The target was a DUF2867 domain-containing protein from Bacteroidales.

Target sequence: MKIKSIPIPTDSLTNKYLPADYSDVFTCGITSDTLPTPDDIIIGIFTDMPGWVNMLFKLRNFLVRFVGLKGNKGDNSQLENCIRSGGKYGVVSVPDKSDHETVLLLEDRHLNAYLSIHIMDTTTNAWDVSLITVVHFNNKLGNIYFTVIKPFHKIVVKSMLKRVLSKLTL

Starting minibinder sequence: EEEEDDEEDEEEEERALAFYVFFILLFQTWNDLTEGIGDGKKAKRVFLIFAAIMFSVFYRILKKQ

Predicted starting complex, target first:
């Protein structure tokens, strides 16, 4: 499975959020008899994490309670419902959807990130699946933070896209 | 189940994920601390202690990979 970098597709819902401080698109062609939805792919990306990742988030949430802070709970069922229904769960909301694209927004006071799965038919039982990232920096800390994580972000989103699509095309 | 015929490529992806998650957790915690207890010296000290604890756990995860 090969991942390519492309410009934002001209028919993407994310064009309304441009211009942006950062954007990227990684695309992968798949063939399958099943018709994946953008929701299924996004849900797969966020819920199919290694157990050690889930453990790190649980540990962080436990530790912050010692200083009187409310931990962020990750409930995969509620996140899935949010993504499918177009609601809100924690920092995640769904500002836009179409038959071929679902756009998530992750809001933070330092940066806002739109994450989208866009599907385009190519030939019979073949699709181009694109993972679109659009980031707006709200302040310098958001800029610095994203600059630090950017090389890891590129590797991770390609890896996550490959992993989820591999499961869908089995 | 995934077939792996090149552990080094998978190891690099897992290492990148580990760094990605670590920085997300630090950033998220700083945001929560500054909203909860302000942005003074207390928040910095609590954050540094938290970061040291999380780094110790993170280091063990990286060493294992």

Every structure and binding outcome here was computed rather than measured.

The first design put serine in place of Tyr20 and arginine in place of Thr34, both in the binder's first helix. Tyr20 had lain against target Ile149, Phe152 and Val156 and hydrogen-bonded to His153, while Thr34 had bonded to target Arg109. The predicted effect on affinity was detrimental. The binder shifted, serine touched only target Phe152 and Ile155, and arginine found no steady partner. Either loss could have been responsible, and the starting binder remained the parent sequence.

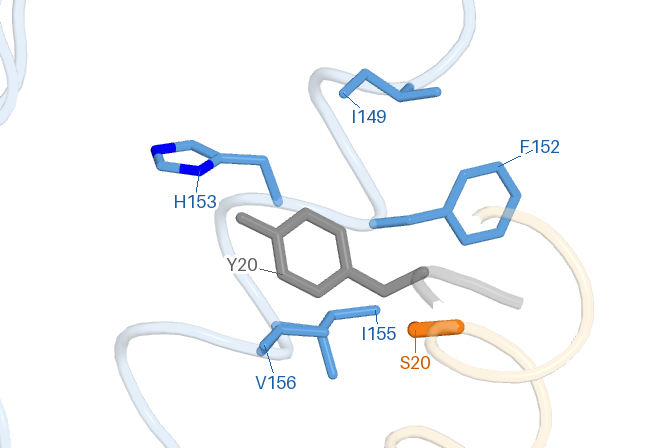
Serine (orange) in place of binder Tyr20 (gray), with target Ile149, Phe152, His153, Ile155 and Val156 (blue). The close-ups each come from a single predicted structure, whose polar contacts are dashed; the discussion ignores those that don't recur across predictions.

Next came aspartate in place of Glu3, a loop residue without steady target contact, and leucine in place of first-helix Phe23, which had rested on target Val148, Ile149 and Phe152. This form was predicted to perform on a par with the parent sequence and was not kept. Leucine reached the same residues, suggesting that the ring was dispensable, and aspartate stayed free.

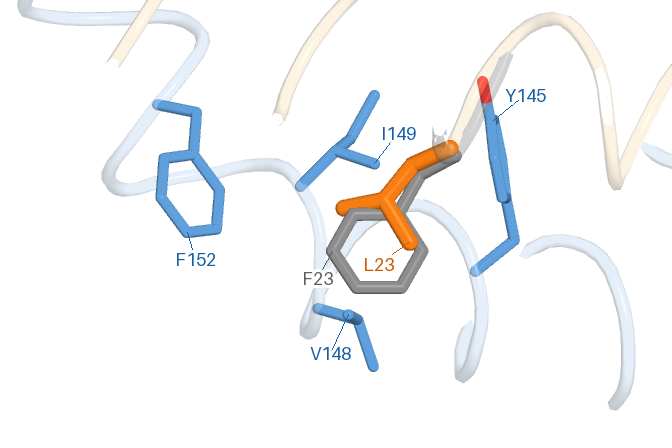
Leucine in place of Phe23, with target Tyr145, Val148, Ile149 and Phe152.

Leucine in place of Phe23 was then tried alone against that hydrophobic patch. The computed binding verdict was neutral, and the parent sequence stood. Leucine missed target Val148 but held Ile149 and Phe152, which apparently sufficed.

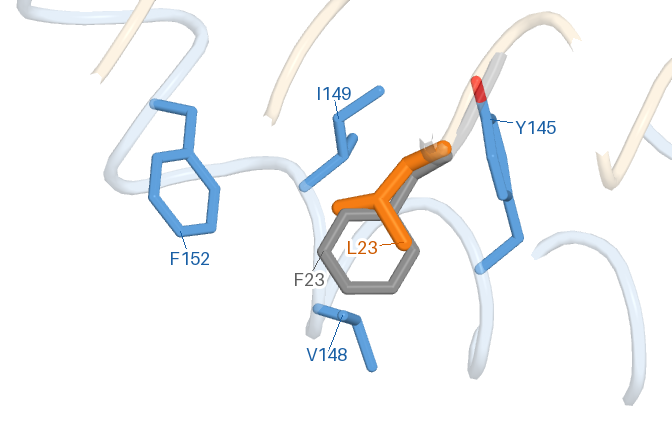
Leucine in place of Phe23, beside target Val148, Ile149 and Phe152.

Proline in place of Leu17 was paired with methionine in place of Phe50. Leu17, in the first helix, had nestled against target Pro50, Trp52 and Val156, and Phe50, in the second, against target Arg60 and Leu63. I read the prediction as a loss for binding. The binder could no longer be placed reliably. Proline may have disrupted the helix, though the mutations were not separated.

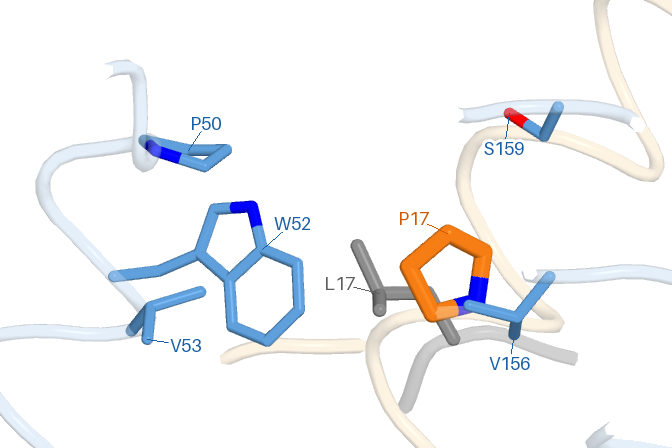
Proline in place of Leu17, with target Pro50, Trp52 and Val156.

Aspartate in place of Trp30 changed a first-helix residue that had only grazed target Arg109 and Leu141. The expected effect on affinity was detrimental, and no convincing arrangement of the complex emerged. Such marginal contacts did not explain this; perhaps tryptophan supported the binder's own fold.

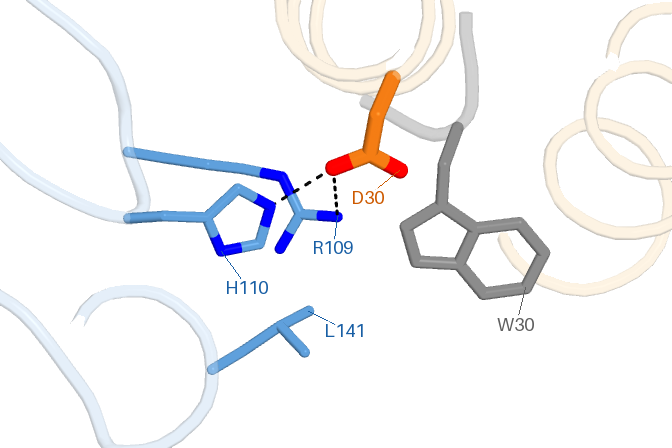
Aspartate in place of Trp30, with target Arg109, His110 and Leu141.

The first helix then received alanine in place of Glu13 and phenylalanine in place of Asn31. Glu13 had hydrogen-bonded to target Ser159 and formed a salt bridge with Lys162; Asn31 had bonded to target Asp108, Arg109 and His110. This form performed worse than the parent sequence in the prediction, which left its placement uncertain. Neither new side chain could make hydrogen bonds, so either might have been responsible.

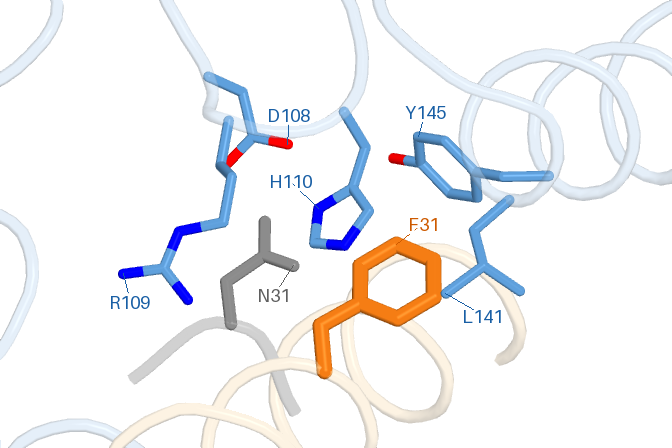
Phenylalanine in place of Asn31, with target Asp108, Arg109 and His110.

Phenylalanine in place of Asp32 altered the first helix's salt-bridge partner for target Arg60. The modelled binding verdict was neutral, and the mutation was set aside. The ring lay along target Val64, Leu69, Lys70 and Gly71, plausibly making up in packing for the lost charge pair.

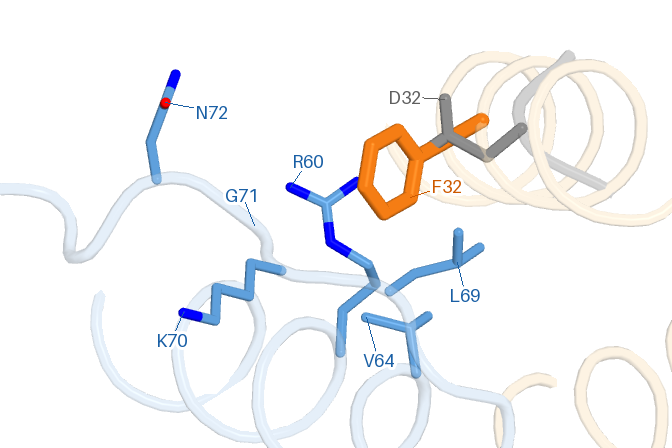
Phenylalanine in place of Asp32, with target Arg60, Val64, Leu69, Lys70 and Gly71.

Aspartate in place of the unengaged Glu3 returned alongside lysine in place of Gly36, a first-helix residue that had just brushed target Leu69. As I saw it, this was a predicted gain for binding, and both mutations entered the parent sequence. Lysine lay against the target loop at Gly68 and Leu69 and hydrogen-bonded to the Gly68 backbone, although binder Glu35 lost its salt bridge to target Arg109. Aspartate remained free, making the lysine contacts the likelier explanation.

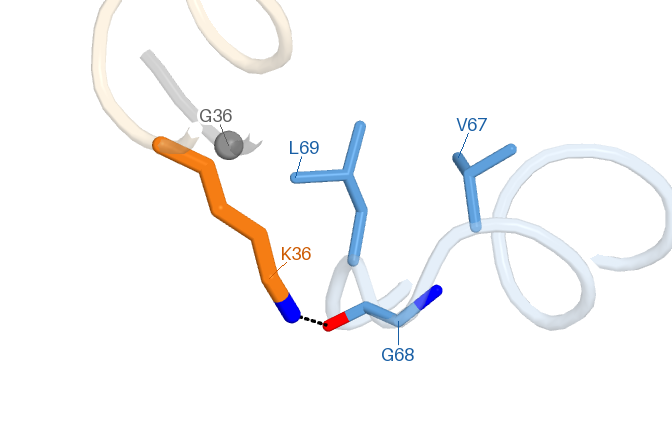
Lysine in place of Gly36, with target Val67, Gly68 and Leu69.

The following design carried methionine in place of Phe19 and isoleucine in place of Asp32. In the first helix, Phe19 had touched target Phe152, and Asp32 target Arg60 and Leu69. The computed effect on affinity was detrimental. The Phe152 and Leu69 contacts survived, but the salt bridge went, as did the hydrogen bonds from binder Thr29 and Lys36. Since phenylalanine had been tolerated at position 32, the missing bridge was probably not the whole story; isoleucine's sparser packing or the methionine may have contributed.

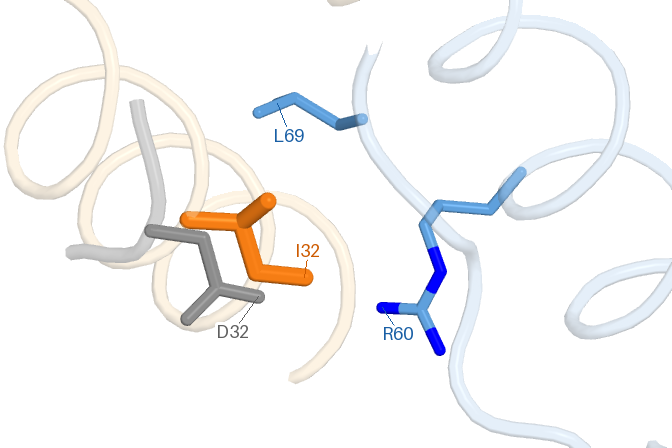
Isoleucine in place of Asp32, with target Arg60 and Leu69.

Tyrosine in place of Thr34 came with phenylalanine in place of Val46. Thr34 had hydrogen-bonded to target Arg109, and second-helix Val46 had touched target Val67. This form was expected to match the parent sequence and was not retained. Both rings leaned on the same partners as before, with tyrosine apparently trading a hydrogen bond for comparable packing.

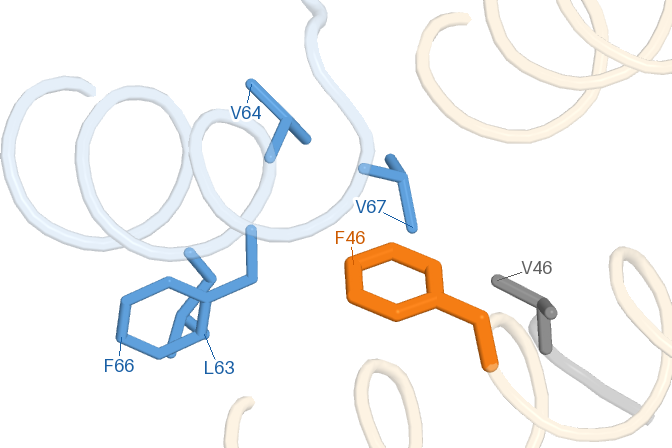
Phenylalanine in place of Val46, with target Leu63, Val64, Phe66 and Val67.

Histidine in place of Phe27 changed a first-helix ring that had sat among target Asp108, His110, Leu141 and Tyr145. The predicted binding verdict was favorable, and the mutation joined the parent sequence. Histidine still packed against His110 and Tyr145 and now hydrogen-bonded to Asp108. A ring with polar nitrogens probably suited this partly polar site better than a plain hydrocarbon.

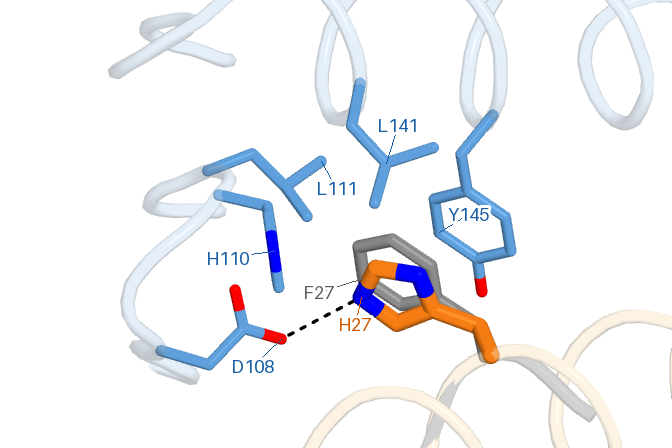
Histidine in place of Phe27, with target Asp108, His110, Leu141 and Tyr145.

Near the binder's amino terminus came glutamate in place of Asp3 and phenylalanine in place of Glu8, residues that had skimmed target Lys4 and Lys162, respectively. I took the prediction as a non-event for binding, and neither was kept. Glutamate stayed peripheral, while phenylalanine met target Ile155 without evident benefit. That position 3 could revert harmlessly supported Lys36 as the source of the earlier gain.

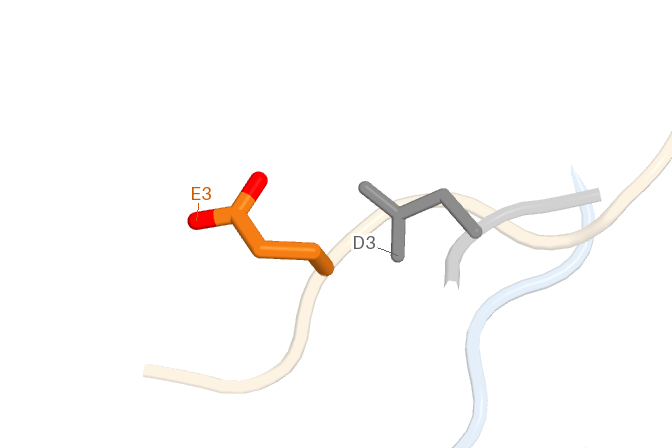
Glutamate in place of Asp3, with the old binder laid onto the new pose and no target residue close enough to draw.

Leucine in place of Phe23, on target Val148, Ile149 and Phe152, was now combined with valine in place of Phe58, a second-helix residue lacking steady target contact. The modelled effect on affinity was beneficial, and both passed into the parent sequence. Leucine preserved its patch, valine reached target Leu56, and binder His27 gained target Leu111. Leucine's earlier neutrality hinted at valine or the combination, but valine was never tested alone.

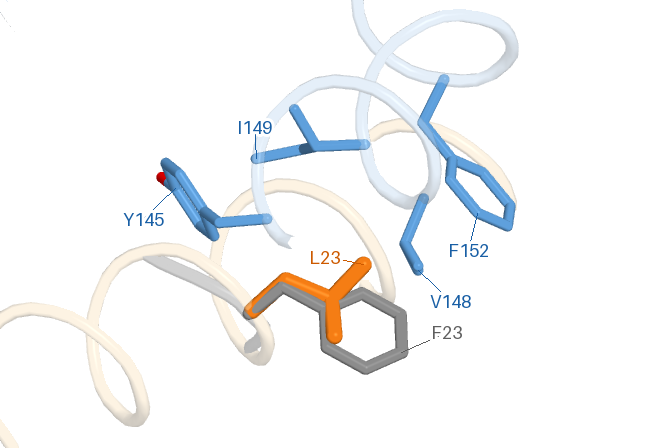
Leucine in place of Phe23, alongside target Tyr145, Val148, Ile149 and Phe152.

Leucine in place of Tyr59 changed another second-helix residue with no lasting hold on the target. This form performed level with the parent sequence in the prediction and was dropped. Leucine found no partner either, which likely explained the indifference.

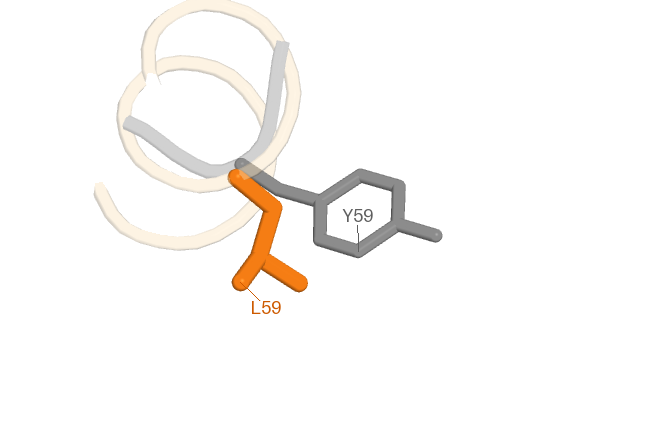
Leucine in place of Tyr59, with no target residue close enough to draw.

Isoleucine in place of Glu8 revisited an early first-helix position without steady target contact. The computed binding verdict was neutral, so Glu8 stayed. Isoleucine was equally unengaged, consistent with a position outside the main interface.

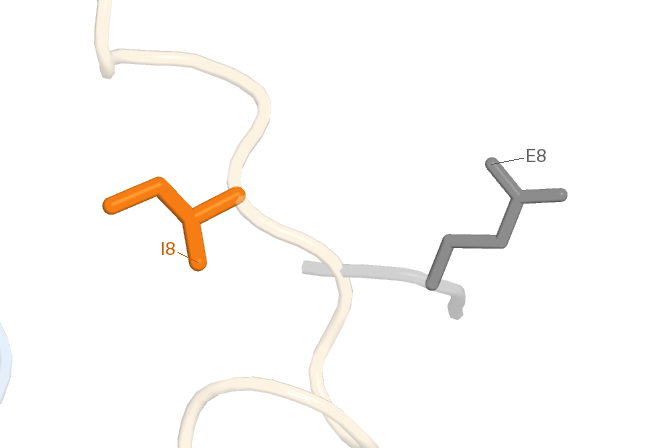
Isoleucine in place of Glu8, with the old binder laid onto the new pose and no target residue near enough to show.

Asparagine in place of Ala18 accompanied tryptophan in place of Leu23. First-helix Ala18 had touched target Trp52, and Leu23 target Val148, Ile149 and Phe152. To my eye, this was a large predicted loss for binding. Asparagine still met Trp52, while tryptophan gave up Phe152 for target Tyr145, hydrogen-bonding to its backbone. A polar group against Trp52, excess bulk at position 23, or both may have spoiled the fit.

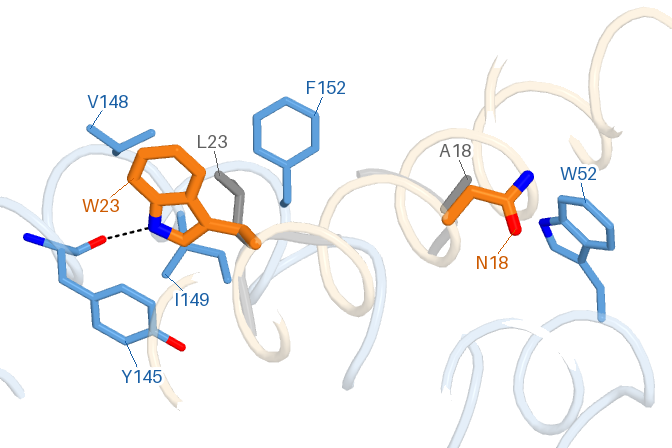
Tryptophan in place of Leu23 and asparagine in place of Ala18, with target Trp52, Tyr145, Val148, Ile149 and Phe152.

Isoleucine in place of the unengaged Glu8 was then joined by isoleucine in place of Val46, the neighbor of target Val67. No effect on affinity was expected, and neither was adopted. Ile8 reached target Ile155 and Ile46 kept Val67, suggesting that extra hydrophobic bulk added little at these positions.

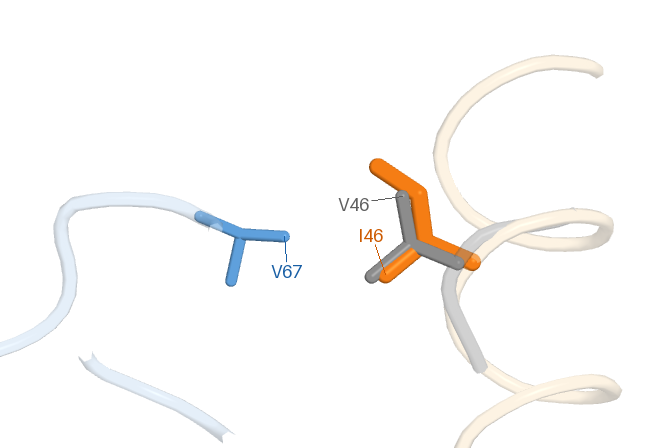
Isoleucine in place of Val46, with target Val67.

Glutamate in place of Asp6, a first-helix residue with no steady partner, came with isoleucine in place of Phe50, which had covered target Arg60 and Leu63. This form was predicted to perform worse than the parent sequence. Glutamate stayed free, and isoleucine retained only Leu63. Its shorter reach offered a plausible cause, though neither mutation was isolated.

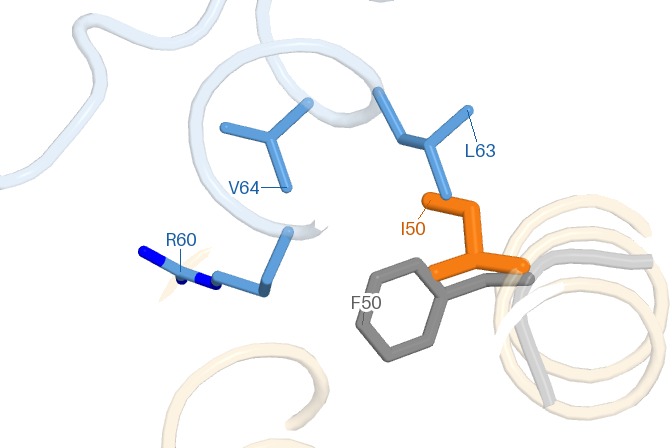
Isoleucine in place of Phe50, with target Arg60, Leu63 and Val64.

The best design overall carried Asp3, Leu23, His27, Lys36 and Val58. It had a confidently modelled interface and was predicted to bind far better than the starting binder.

Final sequence: EEDEDDEEDEEEEERALAFYVFLILLHQTWNDLTEKIGDGKKAKRVFLIFAAIMFSVVYRILKKQ

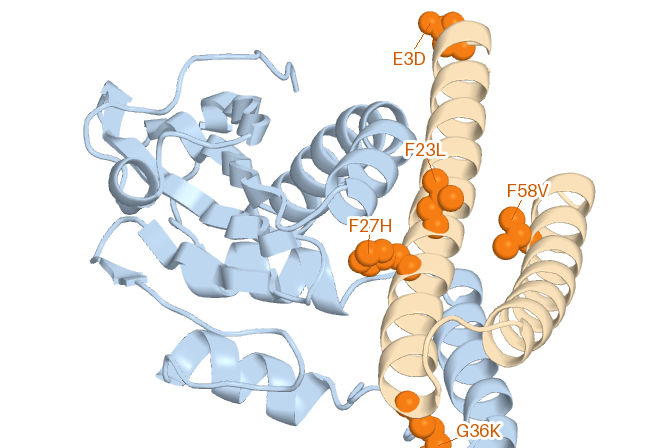
The final complex, with the target pale blue, the binder pale orange and side chains that differ from the start as orange spheres.

For this target, the predictions favored a hydrophobic surface spread over both binder helices. In the first, Leu17, Ala18, Val21 and Leu25 covered the target from Pro50 to Arg60, while Phe19, Tyr20 and leucine or phenylalanine at position 23 gathered around target Phe152. In the second, Phe50, Met54, Val57, Val58 and Ile61 lined the target helix bearing Leu56, and position 46 accepted several hydrophobic side chains.

Around that surface, the predictions favored specific polar partners: histidine at 27 for target Asp108 and lysine at 36 for the backbone of target Gly68. Binder Glu13 was retained for target Ser159 and Lys162, and Asn31 for target Arg109 and His110. Position 32 accepted either a salt-bridging aspartate or a broadly packing phenylalanine.

The predictions argued against aspartate at binder position 30. Less certainly, because they came in pairs, they also disfavored proline at 17, asparagine at 18, serine at 20, tryptophan at 23, isoleucine at 32 or 50, and nonpolar residues at 13 and 31.